The target is ferrous iron transport protein A from Flavobacteriales: MTTLLDLEIEKKAIILEVLPSPLSAKMAEMGIIEGEELSLTFKAPFGDPIAIEMNGSLLSLRKNEASLVKIQLI

The starting binder is an antibody Fv: VH: QVQLQESGPGLVKPSETLSLTCTVSGGSISDYVWTWIRQPPGKGLEWIGYINYSGLTNYNPSLKSRVTISVDTSKSQFSLKLSSVTAADTAVYYCATIQVTHTGMLSFKFVWGHGTTVTVSS VL: DIQMTQSPSSVSASVGDRVTITCRASQGIYKNVAWYQQKPGKAPKLLIYAASILESGVPSRFSGSGSGTDFTLTISSLQPEDFATYYCQQSLEDSQTFGQGTKVEIK

Predicted starting complex, target first:
């Protein structure tokens, strides 16, 4: 299973599913939902959180949030 | 707002273990990545390592054989142990974290402790 | 490990001067560079991350640029409070590394 944690810098992916957790409502509020396209842009100092680009905006995710996001490389 | 304070002995004898604690207030210790950084007198910054919210550690390869970083969530503390110290380990030691402050927007706030000086001398 | 090499090691400058500090990575790191300011006796302060994004509250006279291996921090008009040591840091690898620092001192 490929999650957002597996995405390489500057690669693009489409979200297949956000796994159920106490964090999934927060993720939906951020616009992290099935069908959206994202790319990994950079890592914060010390490697966590990470930054993704979605719909022209930069969003930060901690690695525990990113592990809930199933993706397909495009 | 998260605040960090280092504590521990200011003087450590050669070959002994340096032991420091970082006390966290104003936030949950389980939400962040907890980092130790040091700075020898008159020199630059050196990353020691971190421990994350899941207990995963990552250490500077040059120090890895001597370093242990751990978390005590019940006391809101994380700690550094550096074994077999020499004069080269004399430095100001900082604890630090990155606070993510906005949902849906890229926003980081780097929070540092005040630093504590550790001298290794007989 | 990815090595970060800063230049110059020191700069002697006057208030109002334009100051440029460079940092070179031993391999490509995209834009995974942060810049810090440190004053004597104080903890470092984050200025810039992702090569060019200013941290909240940082004056606009600070700017960062670069991608790949070559990165630059620029202070467009040096102020008295800007005399400090500046460090770059790579954040691509989990094993973090800092540059050796650039001291900006009053002329």
């Amino acid at each position: 299973m490929t999650t957002l944690l597996d995405l390489e810098i500057e690669k693009k992916a489409i979200i297949l599913e956000v796994l159920p957790s106490p964090l999934s409502a927060k993720m939906a509020e951020m616009g992290i939902i099935e069908g959206e396209e994202l790319s990994l842009t950079f890592k914060a100092p010390f490697g966590d959180p990470i930054a993704i680009e979605m719909n022209g905006s930069l969003l930060s995710l901690r690695k525990n949030e990113a592990s809930l996001v199933k993706i397909q490389l495009i | 707002q998260v605040q960090l304070q280092e504590s521990g002995p200011g003087l450590v004898k050669p070959s002994e273990t340096l032991s420091l604690t970082c006390t966290v207030s104003g936030g949950s210790i389980s939400d962040y990545v907890w980092t130790w950084i040091r700075q020898p007198p008159g020199k630059g910054l050196e990353w020691i390592g971190y421990i994350n919210y899941s207990g995963l550690t990552n250490y500077n390869p040059s120090l890895k054989s001597r370093v242990t970083i751990s978390v005590d969530t019940s006391k809101s503390q994380f700690s550094l142990k550096l074994s077999s110290v020499t004069a080269a380990d004399t430095a100001v030691y900082y604890c630090a974290t990155i606070q993510v402050t906005h949902t849906g927007m890229l926003s980081f706030k780097f929070v540092w402790g005040h630093g504590t000086t550790v001298t290794v001398s007989s | 490990d990815i090595q970060m090499t800063q230049s110059p090691s020191s700069v002697s400058a006057s208030v109002g001067d334009r100051v440029t500090i460079t940092c070179r990575a031993s391999q490509g790191i995209y834009k995974n560079v942060a810049w810090y300011q440190q004053k004597p006796g104080k903890a470092p302060k984050l200025l810039i991350y992702a090569a060019s994004i200013l941290e909240s509250g940082v004056p606009s006279r600070f700017s960062g640029s670069g991608s790949g291996t070559d990165f630059t921090l620029t202070i467009s008009s040096l102020q008295p409070e800007d005399f400090a040591t500046y460090y770059c840091q790579q954040s691509l690898e989990d094993s973090q590394t800092f540059g050796q620092g650039t001291k900006v001192e009053i002329k």

All structures and outcomes here come from computation, and none has been measured. Numbering is sequential along each chain, with no antibody scheme applied.

The site centers on the target segment from Phe42 to Pro49. Target Phe46 sits between the two variable domains, against heavy-chain Thr35, Ile37, Trp47, Ile98 and Phe110 and light-chain Gln89 and Gln96. The light chain also covers target Phe42 and hydrogen-bonds to the backbone of target Lys43. CDR-H3 reaches target Leu58 and Ser60 on a strand, and Lys26 and Met30 on a helix, while target Arg62, Lys63 and Asn64 form a polar patch. Each design is built on and compared with the reference, meaning the best design so far, initially the starting Fv.

## Design 1

Heavy-chain p.Tyr53Phe with light-chain p.Leu92Pro ranks lower than the reference. Tyr53, in CDR-H2, lies against target Lys63 and Asn64 and hydrogen-bonds to the Asn64 backbone, while the backbone of Leu92, in CDR-L3, bonds to target Lys43. The variant cannot be placed reliably, so the missing hydroxyl and proline's backbone constraint are only possible causes.

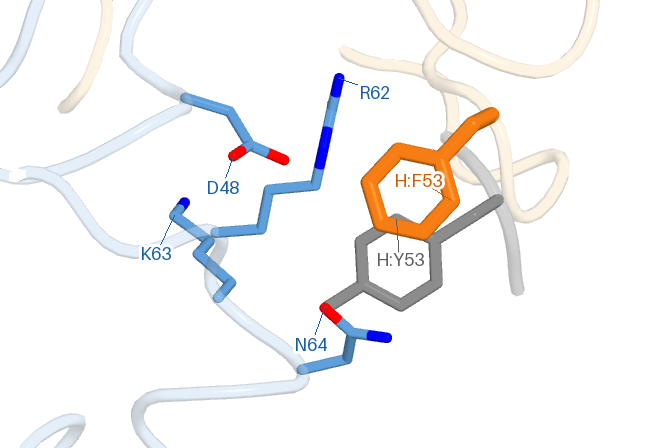
Heavy-chain p.Tyr53Phe, with the old side chain in gray, the new one in orange, and target Asp48, Arg62, Lys63 and Asn64 in blue. The close-ups each come from a single predicted structure, whose polar contacts are dashed; only those that persist from model to model count as bonds in the text.

## Design 2

Light-chain p.Ser91Ile and p.Gln96Arg together are strongly disfavored by the calculation. In the reference, these CDR-L3 residues hydrogen-bond to the target backbone at Lys43 and Phe46 and rest against Pro45 and Phe46. No dependable structure emerges for the variant. Larger side chains plausibly crowd the target loop and disrupt those bonds, though either edit could be responsible.

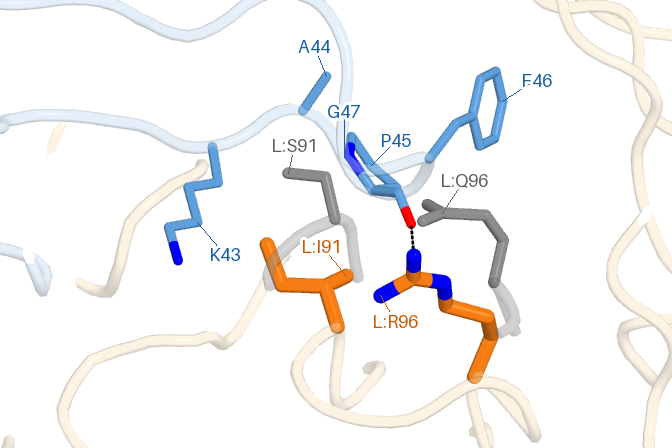
Light-chain p.Ser91Ile and p.Gln96Arg beside target Lys43 through Gly47.

## Design 3

For heavy-chain p.Val100Ser and p.Thr103Ile, both in CDR-H3, the predicted effect is positive. Position 100 trades packing against target Pro49 for a backbone hydrogen bond to target Arg62. Where Thr103 meets target Lys26 and Met30, Ile103 reaches Lys26, Met27, Ile32 and Leu61, and its backbone bonds to target Glu65. Neighboring heavy-chain His102 gains contacts with target Leu23 and Glu65. Isoleucine seems to suit this largely nonpolar patch, but the two contributions are not separated. Both edits are carried forward.

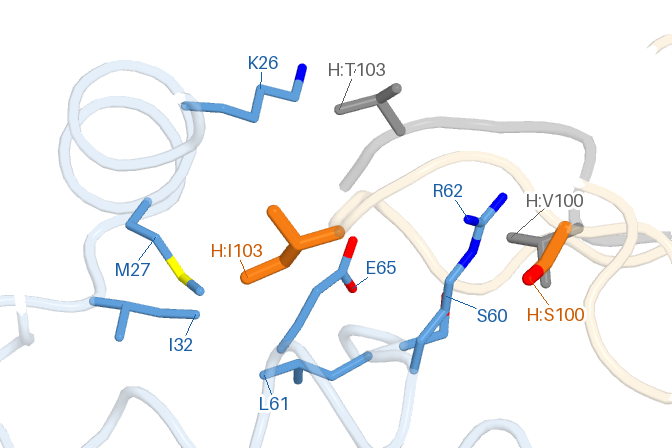
Heavy-chain p.Thr103Ile and p.Val100Ser near target Met27, Ile32, Leu61, Arg62 and Glu65, with the old binder superposed on the new pose.

## Design 4

With heavy-chain p.Gly104Arg and light-chain p.Asp94Ser, the Fv is less likely to bind, by the model. Arg104 keeps glycine's backbone bond to target Ser60, but adjacent heavy-chain Ile103 loses target Ile32, Leu61 and Glu65. In CDR-L3, Ser94 gives up the salt bridge to target Lys63. Either a displaced CDR-H3 or the lost charge pair could account for the result.

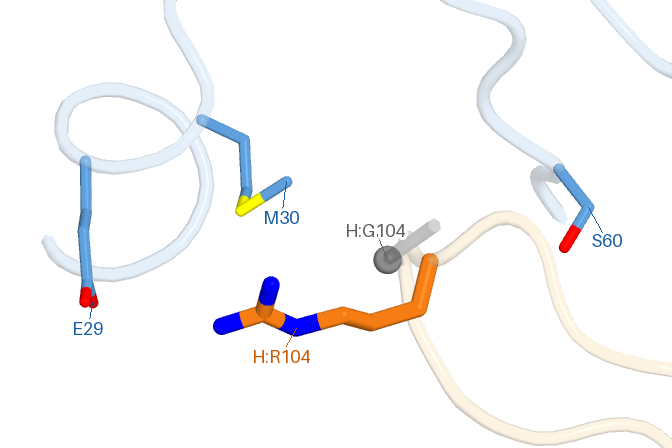
Heavy-chain p.Gly104Arg with target Glu29, Met30 and Ser60.

## Design 5

Light-chain p.Ala50Glu, in CDR-L2, is predicted to destabilize the complex. Both side chains touch target Phe42, but with glutamate present, light-chain Ile53 loses that ring and heavy-chain Phe108 picks it up. A carboxylate is probably a poor replacement for a methyl group against this aromatic surface.

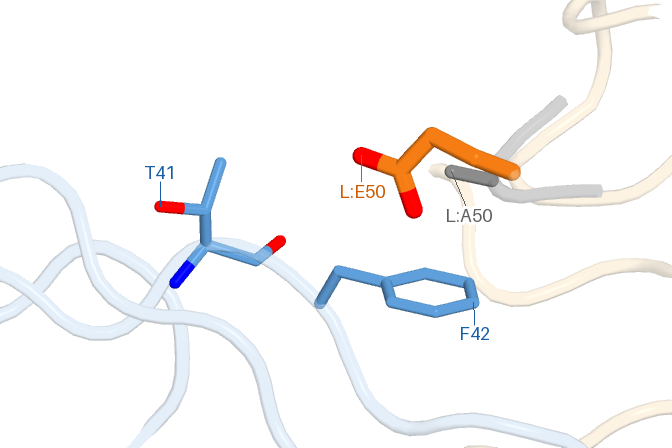
Light-chain p.Ala50Glu with target Thr41 and Phe42.

## Design 6

The calculation disfavors heavy-chain p.Ile103Glu. Ile103 lies among target Lys26, Met27, Ile32 and Leu61, and the glutamate variant's placement is too uncertain to read contacts from. The likely cost is putting a charge into mostly hydrophobic surroundings, which the nearby lysine apparently does not offset.

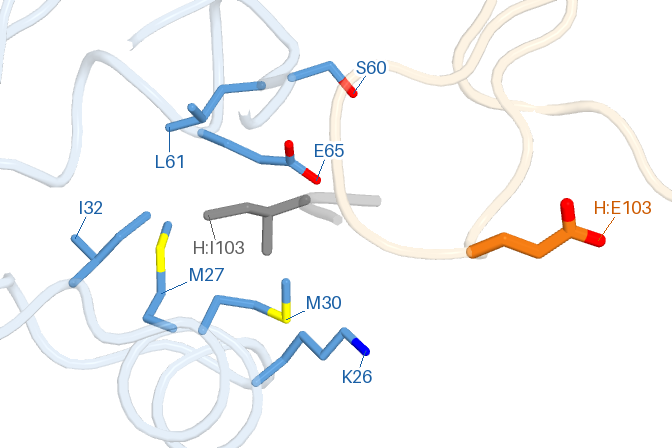
Heavy-chain p.Ile103Glu, superposed on the earlier pose, among target Lys26, Met27, Met30, Ile32 and Leu61.

## Design 7

Heavy-chain p.His102Asn and p.Leu106Asn have a negative predicted effect. Asn102 keeps none of histidine's contacts with target Leu23 and Glu65. Leu106 covers target Phe42, Leu58 and Ser60 and pairs with the Leu58 backbone, whereas Asn106 only grazes Ser60. Heavy-chain Ile103 also loses contacts, suggesting that the pair loosens much of CDR-H3.

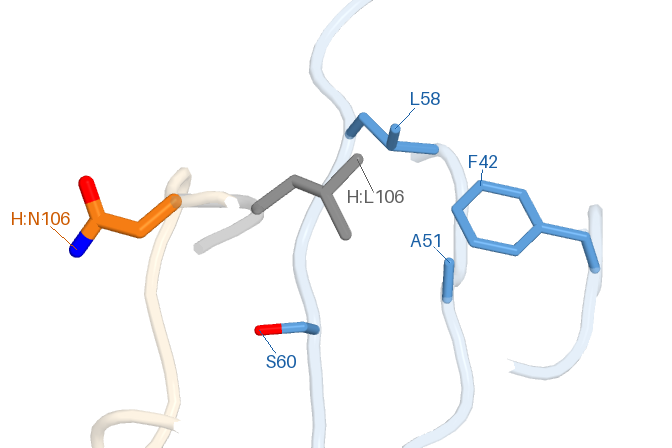
Heavy-chain p.Leu106Asn with target Phe42, Ala51, Leu58 and Ser60.

## Design 8

Heavy-chain p.Ile98Lys ranks far lower. Ile98, at the base of CDR-H3, presses against target Pro45 and Phe46. The model finds no trustworthy arrangement with lysine, presumably because a charged amine is hard to accommodate beside these nonpolar rings.

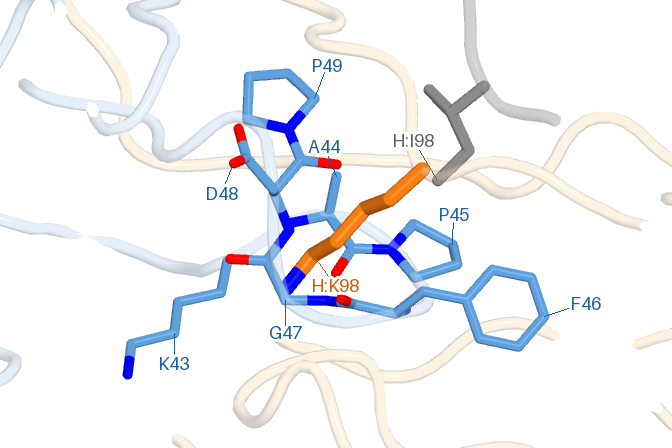
Heavy-chain p.Ile98Lys, superposed on the earlier pose, beside target Lys43 through Pro49.

## Design 9

Combining heavy-chain p.Tyr53Ser with light-chain p.Leu92Ser is disfavored by the calculation. Tyr53 rests on target Asn64, which Ser53 hardly reaches. Ser92 loses the backbone bond to target Lys43 and only brushes that residue and Ile9. Farther away, CDR-H3 loses packing on target Met30 and its backbone bond to Leu58. The serines may be too small to support these edges of the interface.

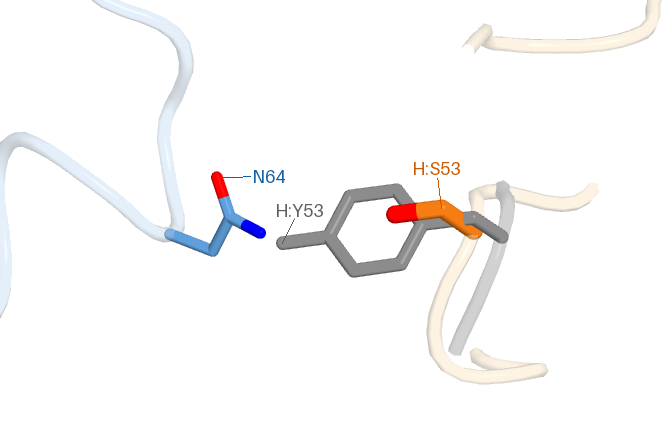
Heavy-chain p.Tyr53Ser with target Asn64.

## Design 10

Heavy-chain p.Phe110Gly is predicted to stabilize the complex. Phe110 touches target Phe46 and glycine makes no lasting contact, so the local change does not explain the gain. Elsewhere in CDR-H3, Ile103 gains target Leu23 and Glu65 but loses Ile32, Phe108 gains target Phe42, and His102 and Met105 lose some packing. Removing the ring may let the loop settle differently. This design becomes the reference.

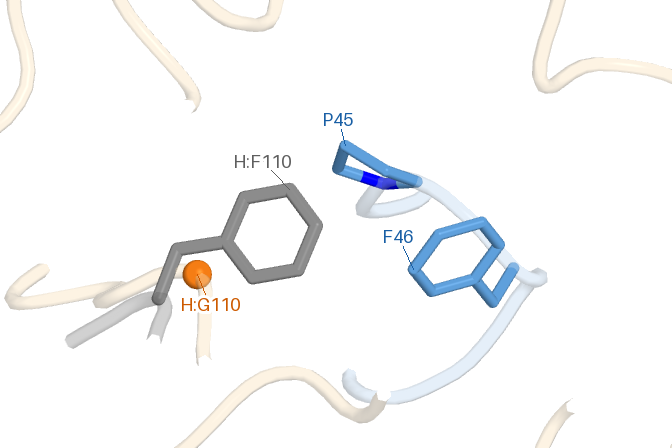
Heavy-chain p.Phe110Gly with target Pro45 and Phe46.

## Design 11

Heavy-chain p.Leu106Val ranks higher. Valine retains leucine's contacts with target Phe42, Leu58 and Ser60 and adds Leu59. A shorter, beta-branched side chain tends to favor an extended backbone and may fit more closely along this target strand. The edit is kept.

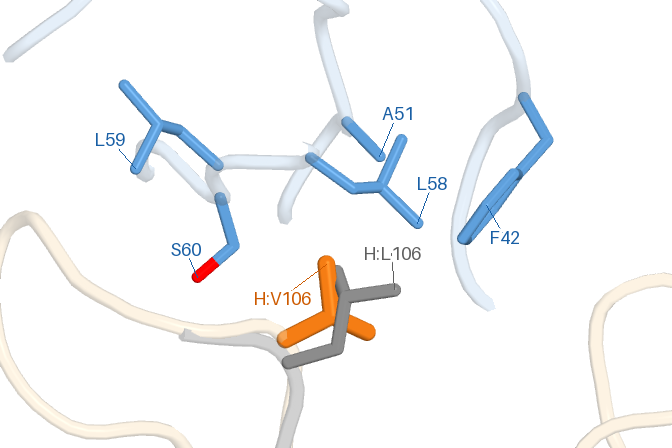
Heavy-chain p.Leu106Val with target Phe42, Ala51, Leu58, Leu59 and Ser60.

## Design 12

For heavy-chain p.Ile103Thr with p.Gly104Ala, the predicted effect is negative. Ile103 contacts target Leu23, Met27, Met30, Leu61 and Glu65, while threonine holds none of them. Gly104 hydrogen-bonds through its backbone to target Ser60, whereas Ala104 merely skims Leu58. Heavy-chain Ser100 also loses its bond to target Arg62. Less nonpolar bulk at 103, less backbone freedom at 104, or both may unseat the loop.

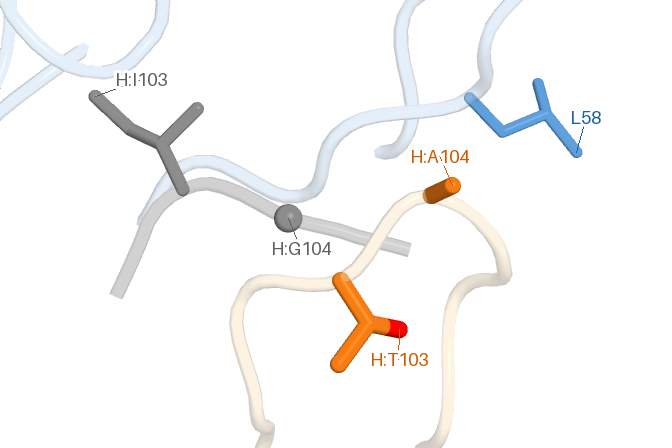
Heavy-chain p.Ile103Thr and p.Gly104Ala near target Leu58, with the old binder superposed on the new pose.

## Design 13

Heavy-chain p.Ile98Gln makes the Fv much less likely to bind, by the model. In the reference, Ile98 touches target Ala44, Pro45, Phe46 and Pro49, and its backbone bonds to target Arg62. Glutamine keeps only Pro45 and Phe46, and heavy-chain Ser100 loses Arg62 too. Small gains elsewhere do not compensate. Together with the lysine result, this suggests that even a neutral polar side chain fits poorly here.

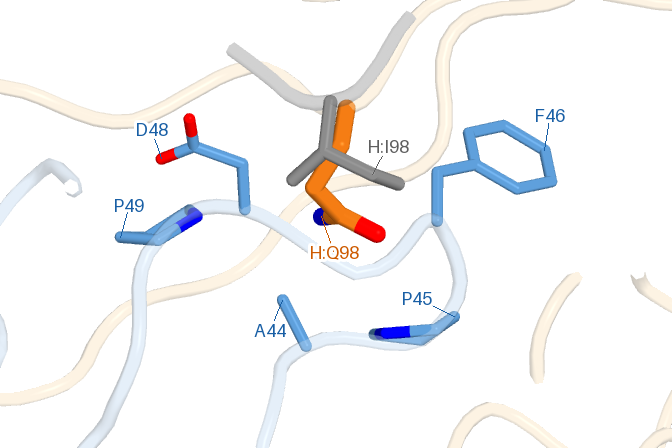
Heavy-chain p.Ile98Gln with target Ala44, Pro45, Phe46, Asp48 and Pro49.

## Design 14

Heavy-chain p.Phe108Val with light-chain p.Ile53Leu ranks lower. Phe108 spans target Phe42, Ala44, Pro49 and Ser60, but valine reaches only Pro49. Light-chain position 53 touches target Phe42 either way. Target Arg62 loses its bonds to heavy-chain Ile98 and Ser100 and pairs with heavy-chain Asp31 instead. The missing ring is the likelier cause, although it is not tested alone.

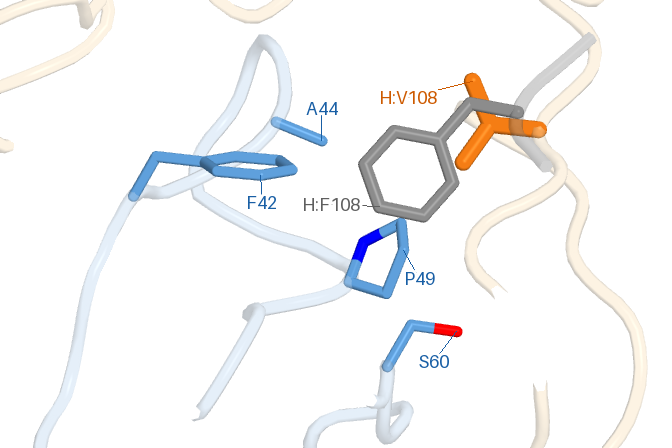
Heavy-chain p.Phe108Val with target Phe42, Ala44, Pro49 and Ser60.

## Design 15

Heavy-chain p.Val33Thr and p.Val106Thr leave the ranking essentially unchanged. In CDR-H1, Thr33 keeps valine's packing against target Asp48 and adds a hydrogen bond. Thr106 holds target Phe42, Leu58 and Ser60 but loses Leu59. Threonine resembles valine in shape, so both edits may be neutral, or their effects may cancel. Neither is carried forward.

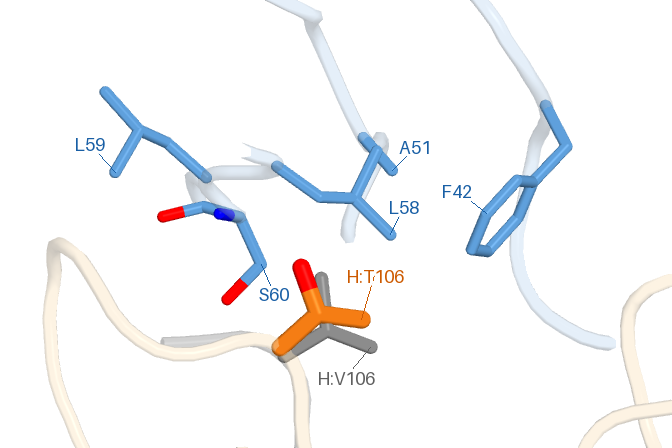
Heavy-chain p.Val106Thr with target Phe42, Ala51, Leu58, Leu59 and Ser60.

## Design 16

Heavy-chain p.Met105Pro with light-chain p.Leu92Tyr is favored by the calculation. Direct contacts do not show why: position 105 still only grazes target Leu58 and Ser60, and position 92 keeps its packing on target Ile9 and its backbone bond to Lys43. Heavy-chain Val33 gains a backbone bond to target Asp48, heavy-chain Tyr50 meets target Phe46, and light-chain Ser91 meets target Pro45, while CDR-H3 sheds some packing. Proline may stiffen that loop, or tyrosine may cover Ile9 better. Both edits are kept.

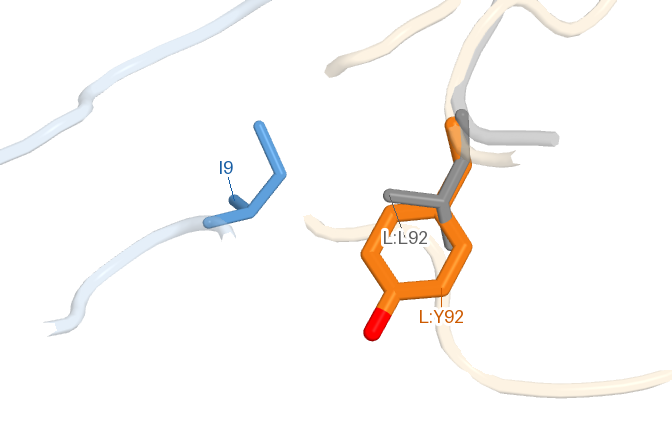
Light-chain p.Leu92Tyr with target Ile9.

## The resulting design

Design 16 is the best overall: VH: QVQLQESGPGLVKPSETLSLTCTVSGGSISDYVWTWIRQPPGKGLEWIGYINYSGLTNYNPSLKSRVTISVDTSKSQFSLKLSSVTAADTAVYYCATIQSTHIGPVSFKGVWGHGTTVTVSS VL: DIQMTQSPSSVSASVGDRVTITCRASQGIYKNVAWYQQKPGKAPKLLIYAASILESGVPSRFSGSGSGTDFTLTISSLQPEDFATYYCQQSYEDSQTFGQGTKVEIK

It carries heavy-chain p.Val100Ser, p.Thr103Ile, p.Met105Pro, p.Leu106Val and p.Phe110Gly, plus light-chain p.Leu92Tyr. It ranks far higher than the starting Fv, and its interface is predicted with confidence.

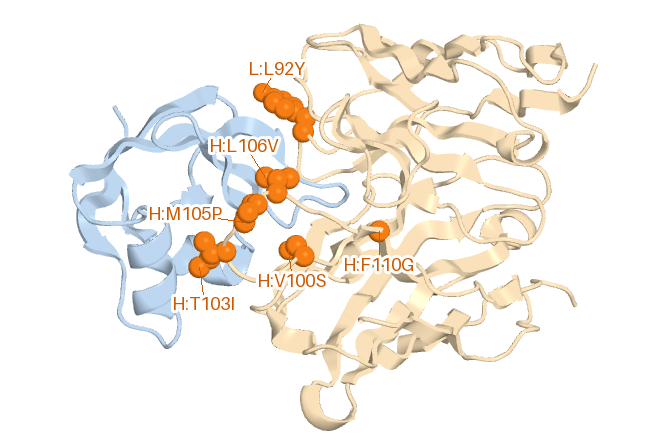
The final complex, with the target in pale blue, the binder in pale orange, and side chains that differ from the start as orange spheres.

## What the predictions favor

The predictions favor nonpolar packing around target Phe42 to Pro49, supported by hydrogen bonds to its backbone. The clearest preference is for isoleucine at heavy-chain 98, where lysine and glutamine are both heavily penalized. Light-chain 50 does better with alanine than glutamate. Paired edits suggest keeping an aromatic ring at heavy-chain 108 and the polar light-chain Ser91 and Gln96.

Along the target's helix and strand, the model prefers hydrophobic heavy-chain Ile103, followed by Gly104 bonding to target Ser60 and a compact, beta-branched residue at heavy-chain 106, though glycine is only tested in pairs. More bulk is not always favored, since glycine outranks phenylalanine at heavy-chain 110. Heavy-chain Ser100 and Pro105 and light-chain Tyr92 are supported only in combination, as is retaining heavy-chain Tyr53 and His102 and light-chain Asp94 near target Lys63 to Glu65.

The calculations argue against placing charges on the nonpolar patches, enlarging the light-chain residues that grip the target backbone at Lys43 and Phe46 from positions 91 and 96, and pulling CDR-H3 away from the target strand.